The target is an IS110 family transposase from Clostridium, possibly just one domain of it.

Target sequence: MNNNIVSLNQSKLFIGIDLAKKIHVAKAIDINGIQVGYLSSLKNDREGFKTFKSWVYKIMKETNTESCIIGMEPTGIYWQRIASYIITSMDNCEAVFVNQQKVKLTRL

Starting binder: SDITPDEIDKIFDEIGLPEDVLAAISDLVESAAEKGQNVAPLLKEFFKRAIRVYTEAKKAGKSPEEIAEMLKNLAKEMKAEQ

In silico complex, binder last:
Amino acid sequence: MNNNIVSLNQSKLFIGIDLAKKIHVAKAIDINGIQVGYLSSLKNDREGFKTFKSWVYKIMKETNTESCIIGMEPTGIYWQRIASYIITSMDNCEAVFVNQQKVKLTRL
Amino acid sequence: SDITPDEIDKIFDEIGLPEDVLAAISDLVESAAEKGQNVAPLLKEFFKRAIRVYTEAKKAGKSPEEIAEMLKNLAKEMKAEQ
Repeated sequence: MNNNIVSLNQSKLFIGIDLAKKIHVAKAIDINGIQVGYLSSLKNDREGFKTFKSWVYKIMKETNTESCIIGMEPTGIYWQRIASYIITSMDNCEAVFVNQQKVKLTRL
Repeated sequence: SDITPDEIDKIFDEIGLPEDVLAAISDLVESAAEKGQNVAPLLKEFFKRAIRVYTEAKKAGKSPEEIAEMLKNLAKEMKAEQ
């Protein structure tokens, strides 16, 4: 039995955040592109960010993933609070700032 | 990289980062992204300096509005440093 094969491919979780003024939405996607979690109410405040952190770590435990990539578009004025929380308060999670046309018009 | 969550929460909760401050942070980040720079370390550095500005200004008796203006200027200054 090859125990190494069983453990190899489950190292990363992918989360996309759809930003809004007061309440964001987040989806968790595994390496195969399958949605493995959905958070419909991510308040843009400290309470909401703590709930988000707990939700992420729960999914990582459930999916046996070791690290997480959290993507959002850095447009407008609603991303800064949650981005700062991710980079200061969430171990093994990396904030990645993405858009469909990154080099041109991410948002102005 | 010695920023704590409590320090960032202080800034967001106590001064209520106005829209023009948030826009200045977005301008900083967009400028860096256009130059191919990694945004996460830049944002960390901004908040490291922002905590220092906040702490000094609060000790000097500055109002939340004055501190917000200082943070907006910090973002503009950092954008110019790039």

Every structure and binding outcome here is a computer prediction, and none has been measured.

## Round 1: I3H

Carrying I3H, the binder is predicted to bind less well than the starting design. I3, in the binder's opening loop, rests against the target's T88. The histidine variant cannot be placed reliably, so I can only infer that a polar ring replaces that greasy contact poorly. The starting design remains the working design.

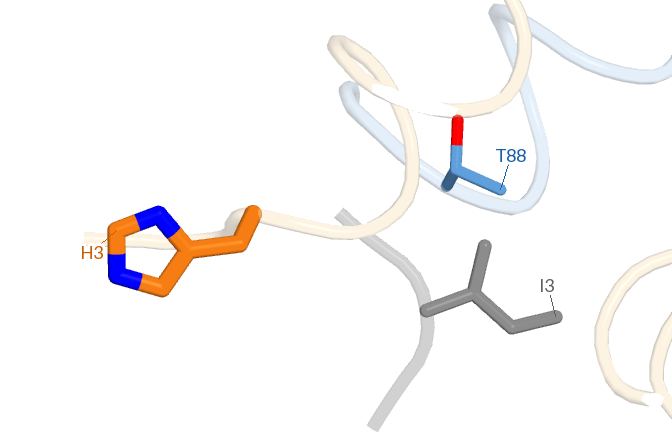
I3H overlaid on the earlier pose beside the target's T88, with the old side chain gray, the new one orange and target residues blue. Dashes in these pictures mark polar contacts in a single prediction; the text goes by what most predictions agree on, which may be fewer bonds.

## Round 2: L43H

Taken alone, the L43H variant is expected to bind less tightly than the working design. L43, on binder helix 3, meets the target's I87. Histidine yields no dependable pose, but an aliphatic side chain probably suits this hydrophobic spot better than a ring. Leucine stays.

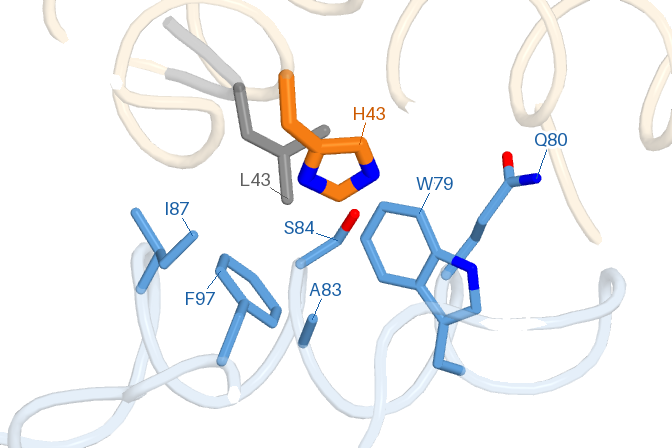
L43H with the target's W79, A83, I87 and F97.

## Round 3: A23G

The A23G swap leaves predicted affinity about where it was. A23, on binder helix 2, only grazes the target's I77, and glycine makes no lasting contact. The methyl group seems to contribute little, and the swap is not kept.

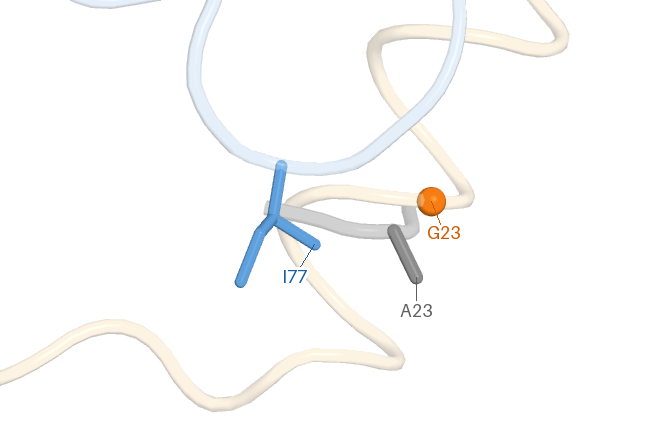
A23G beside the target's I77.

## Round 4: D9E

Under D9E, the modelled interface becomes neither stronger nor weaker. D9, on binder helix 1, lies against the target's R46 and forms a salt bridge with it. Glutamate preserves the charge, which may be enough, though its pose is too uncertain to tell. The working design keeps aspartate.

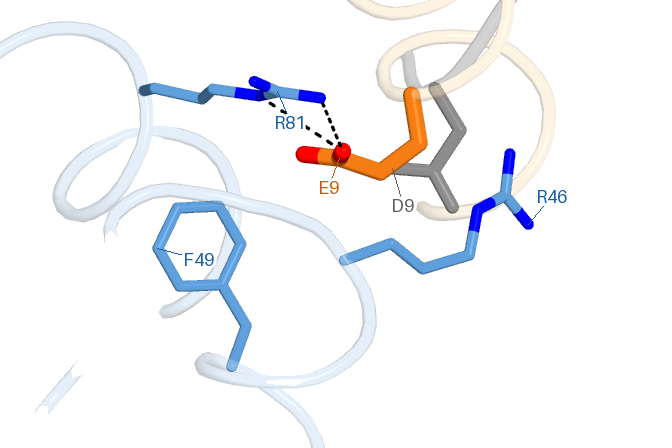
D9E with the target's R46, F49 and R81.

## Round 5: A33M

A33M gives a far better binder in the prediction. A33, on helix 2, has no stable contact with the target, whereas methionine reaches the target's P74, F97 and V98. The long, flexible side chain probably covers nonpolar surface that alanine leaves open. M33 joins the working design.

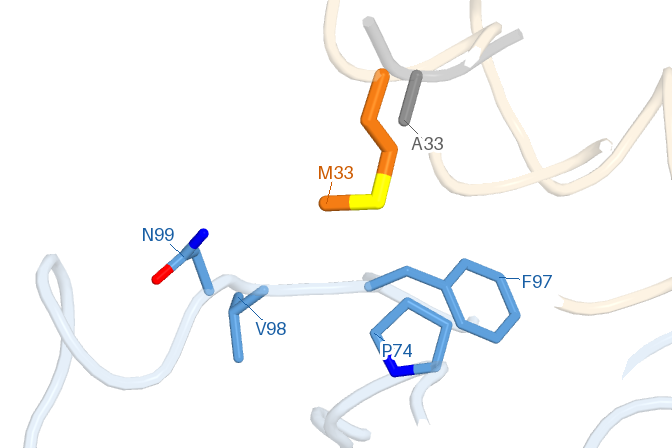
A33M with the target's P74, F97, V98 and N99.

## Round 6: D9I

I'd call D9I a heavy loser for predicted binding. In the working design, D9 now pairs with both R46 and R81 of the target, while isoleucine only brushes the target's R46 and Y85. The binder's I25 and S26 also lose hold of the target's W79. The arginines appear to need an acidic partner, so D9 stays.

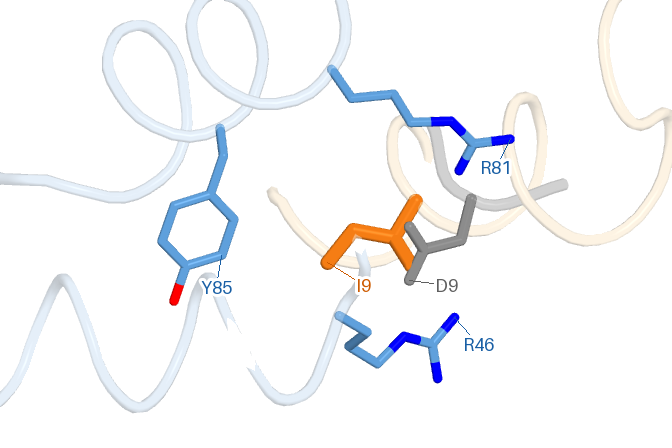
D9I with the target's R46, R81 and Y85.

## Round 7: L22S

With L22S, the binder is much impaired in modelled binding. L22, on helix 2, nestles against the target's I77 and Q80, and its backbone hydrogen-bonds to Q80. Serine still bonds to Q80 but gives up the packing.

The binder's L17 moves onto Q80, but its E19, I25 and S26 lose contacts with the target's I77, Q80 and G76, respectively. Leucine's bulk probably seats this stretch of helix, and it is retained.

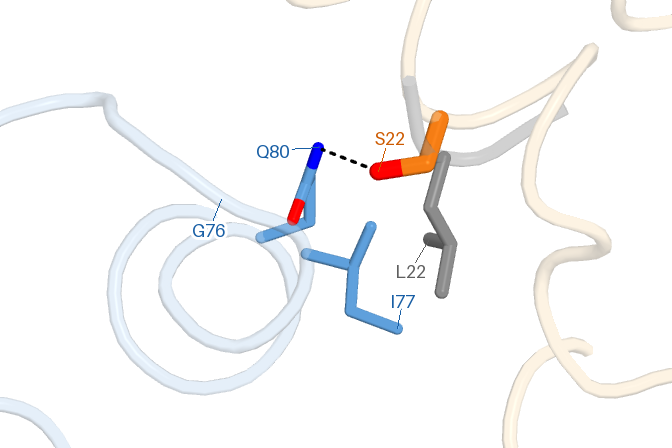
L22S with the target's G76, I77 and Q80.

## Round 8: S26V

On its own, S26V is expected to bind far less tightly than the working design. S26, on helix 2, hydrogen-bonds to the target's W79 and Q80 and to the backbone of its G76. The variant has no trustworthy pose, but valine lacks a hydroxyl and adds a branch, which would plausibly disrupt that network. Serine stays.

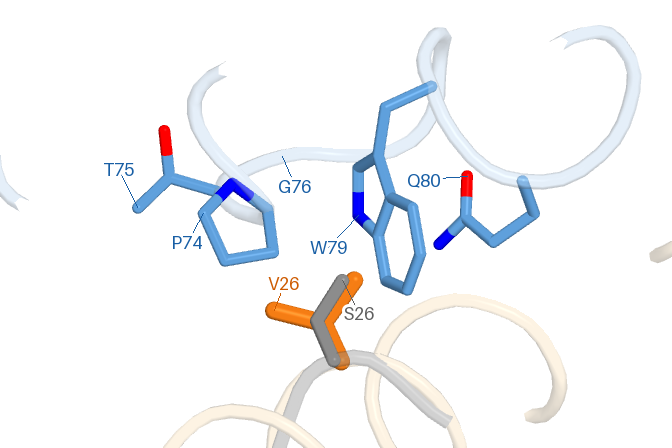
S26V overlaid on the earlier pose, with the target's G76, W79 and Q80.

## Round 9: F12I

The F12I swap severely compromises predicted affinity. F12, on helix 1, lies against the target's Q80 and R81, whose long side chains suit a flat aromatic face. The isoleucine variant's placement is uncertain, but hydrophobicity alone seems insufficient here. The swap is dropped.

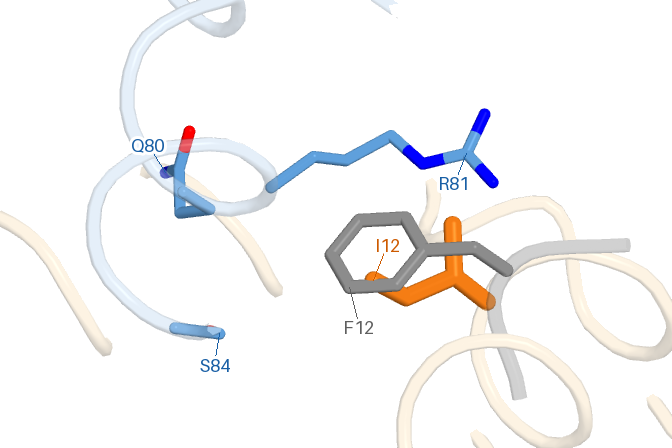
F12I with the target's Q80, R81 and S84.

## Round 10: F12K

Under F12K, the computed interface becomes much weaker. The ring against the target's Q80 and R81 is gone, and again no clear pose emerges. A positive charge near R81 may be unwelcome, but both swaps at this position remove the ring, which is the simpler explanation. F12 stays.

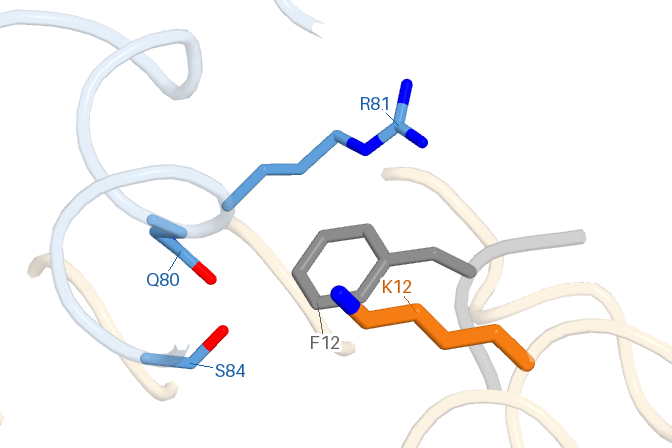
F12K with the target's Q80, R81 and S84.

## Round 11: E30Q

E30Q makes a better binder by prediction. E30, on helix 2, has no consistent partner, whereas glutamine hydrogen-bonds to the target's N99 and the backbone of its P74. An amide can donate a hydrogen bond to a backbone carbonyl, which a charged carboxylate cannot, and that likely explains the gain. Q30 joins M33 in the working design.

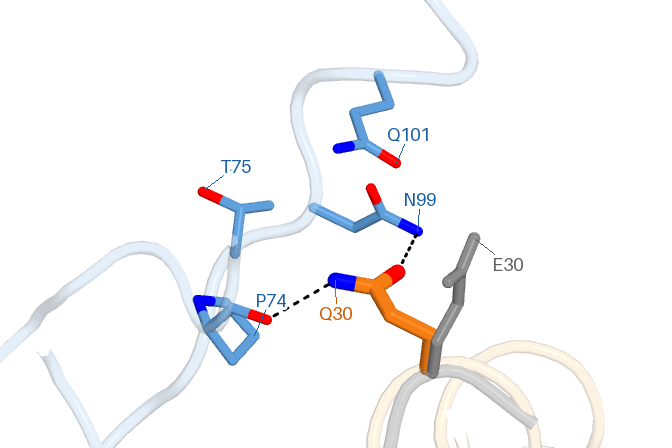
E30Q with the target's P74, T75, N99 and Q101.

## Round 12: I8Y

I'd count I8Y as a large loss for modelled binding. Isoleucine and tyrosine both sit against the target's S84 from helix 1, so the changes lie elsewhere. The binder's L43 gains the target's F97, but its I25 leaves the target's W79 and its Q30 loses the bond to N99. The larger ring may shift the helices, and I8 is kept.

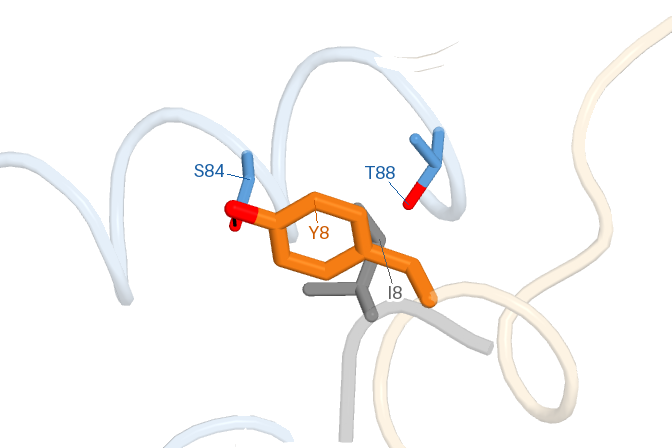
I8Y with the target's S84 and T88.

## Round 13: L43F

Carrying L43F, the binder is predicted to bind far worse. L43 now touches the target's W79 and I87, and phenylalanine adds its Q80, A83 and S84. The binder's P5 and A40 also pick up the target's T88 and F97, respectively.

These extra contacts do not explain the loss. As with histidine, I suspect a rigid ring fits this site poorly. Leucine stays.

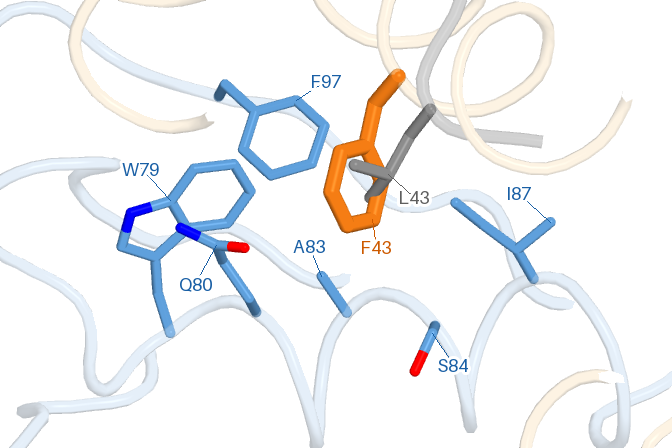
L43F with the target's W79, Q80, A83, S84 and I87.

## Round 14: A40D

Taken alone, A40D is expected to bind less tightly than the working design. A40, on helix 3, sits against the target's I87, while aspartate only skims the target's I87 and A95. The binder's L43 gains the target's F97, but its Q30 loses the bond to N99. A charge beside nonpolar surface is the likely cost, and alanine is retained.

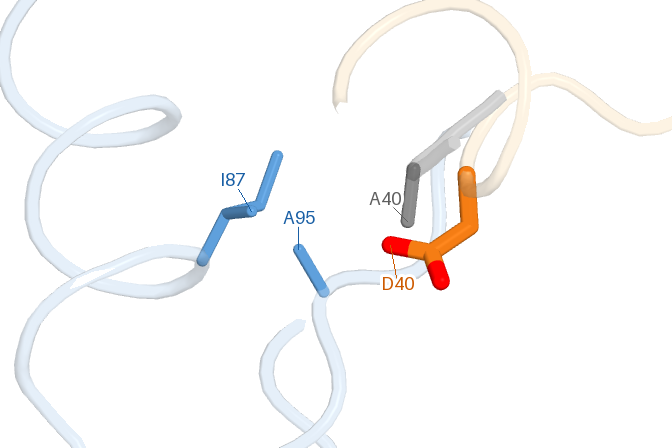
A40D with the target's I87 and A95.

## Round 15: F47W

The F47W swap sharply reduces computed affinity. F47, on helix 3, makes only light contact with the target's S84, and tryptophan forms a hydrogen bond there. However, the binder's I25 and S26 lose the target's W79, and its V29 loses P74. The bulkier indole probably displaces helix 2, costing more than the bond returns. F47 stays.

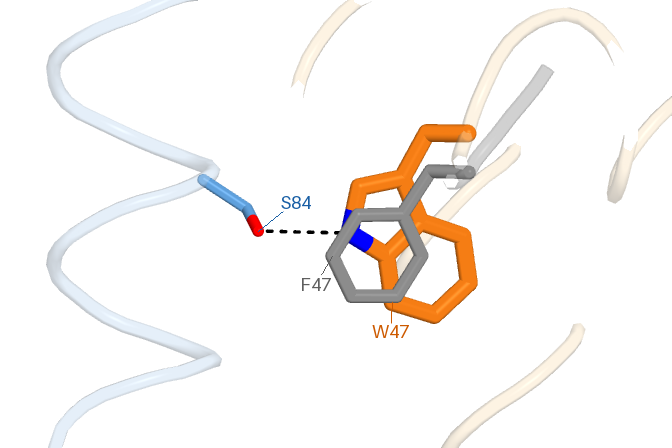
F47W beside the target's S84.

## Round 16: D9E

Under D9E, now tried alongside M33 and Q30, the interface is predicted to become stronger. Aspartate forms salt bridges with the target's R46 and R81, while glutamate keeps the R81 bridge and lies along R46. The binder's P5 gains the target's T88, though its F12, M33 and K44 lose the target's Q80, F97 and I87, respectively.

This mixed exchange does not clearly account for the gain. The same swap was neutral in round 4, so the extra reach may help only in this background. E9 enters the working design.

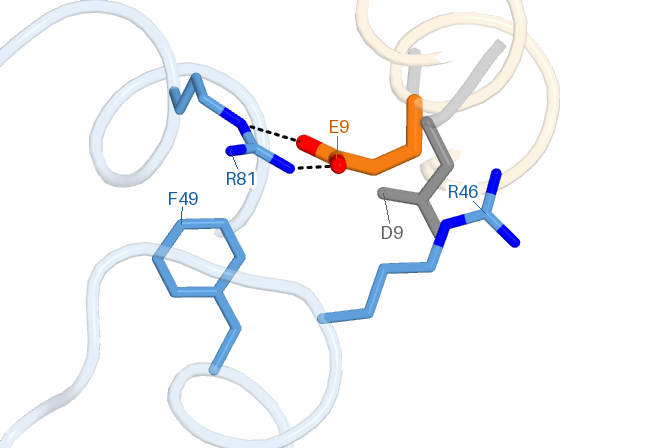
D9E with the target's R46, F49 and R81.

## Round 17: P5A

P5A brings essentially no change in predicted binding. P5, at the start of helix 1, touches the target's Y85, T88 and S89. Alanine keeps Y85 and forms a backbone hydrogen bond to T88, perhaps offsetting the lost packing. The working design keeps proline.

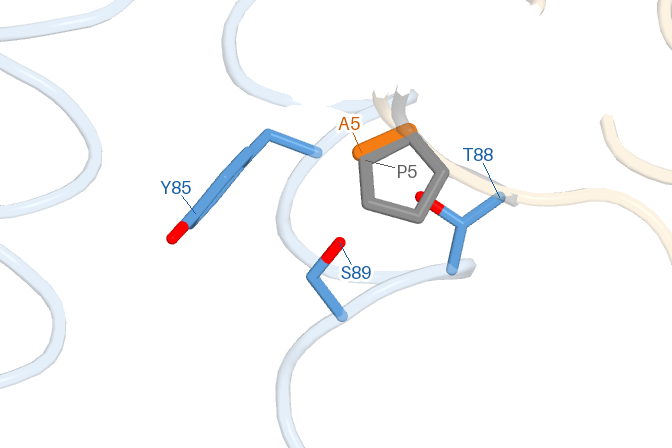
P5A with the target's Y85, T88 and S89.

## What the target wants

The best design carries A33M, E30Q and D9E. It has a confidently modelled interface and is predicted to bind far better than the start.

Final binder: SDITPDEIEKIFDEIGLPEDVLAAISDLVQSAMEKGQNVAPLLKEFFKRAIRVYTEAKKAGKSPEEIAEMLKNLAKEMKAEQ

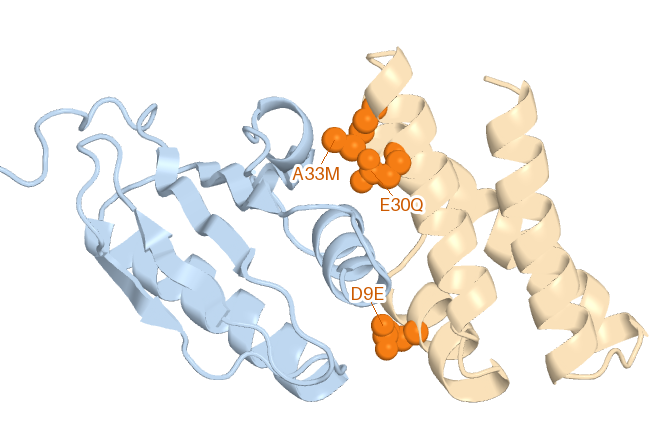
The final complex, with the target pale blue, the binder pale orange and the side chains changed from the start as orange spheres.

On binder helix 1, the predictions favor an acid at 9 facing the target's R46 and R81, with glutamate preferred once M33 and Q30 are present. They also favor phenylalanine at 12 against R81, and isoleucine at 8 and at loop position 3, against the target's S84 and T88.

On helix 2, they favor leucine at 22 against the target's I77 and Q80, and a small hydroxyl at 26 for its G76, W79 and Q80. Both additions on this helix reach the target around P74 and N99: an amide at 30 for hydrogen bonds and a long hydrophobic side chain at 33.

On helix 3, they favor alanine at 40 and leucine at 43 near the target's I87, with phenylalanine at 47 by S84. Positions 5 and 23 each tolerate the smaller residue tried.

The predictions argue against removing the acid at 9, the ring at 12, the bulk at 22 or the hydroxyl at 26. They also disfavor a negative charge at 40, the rings tried at 3, 8 and 43, and a larger ring at 47, even when the swap adds contacts.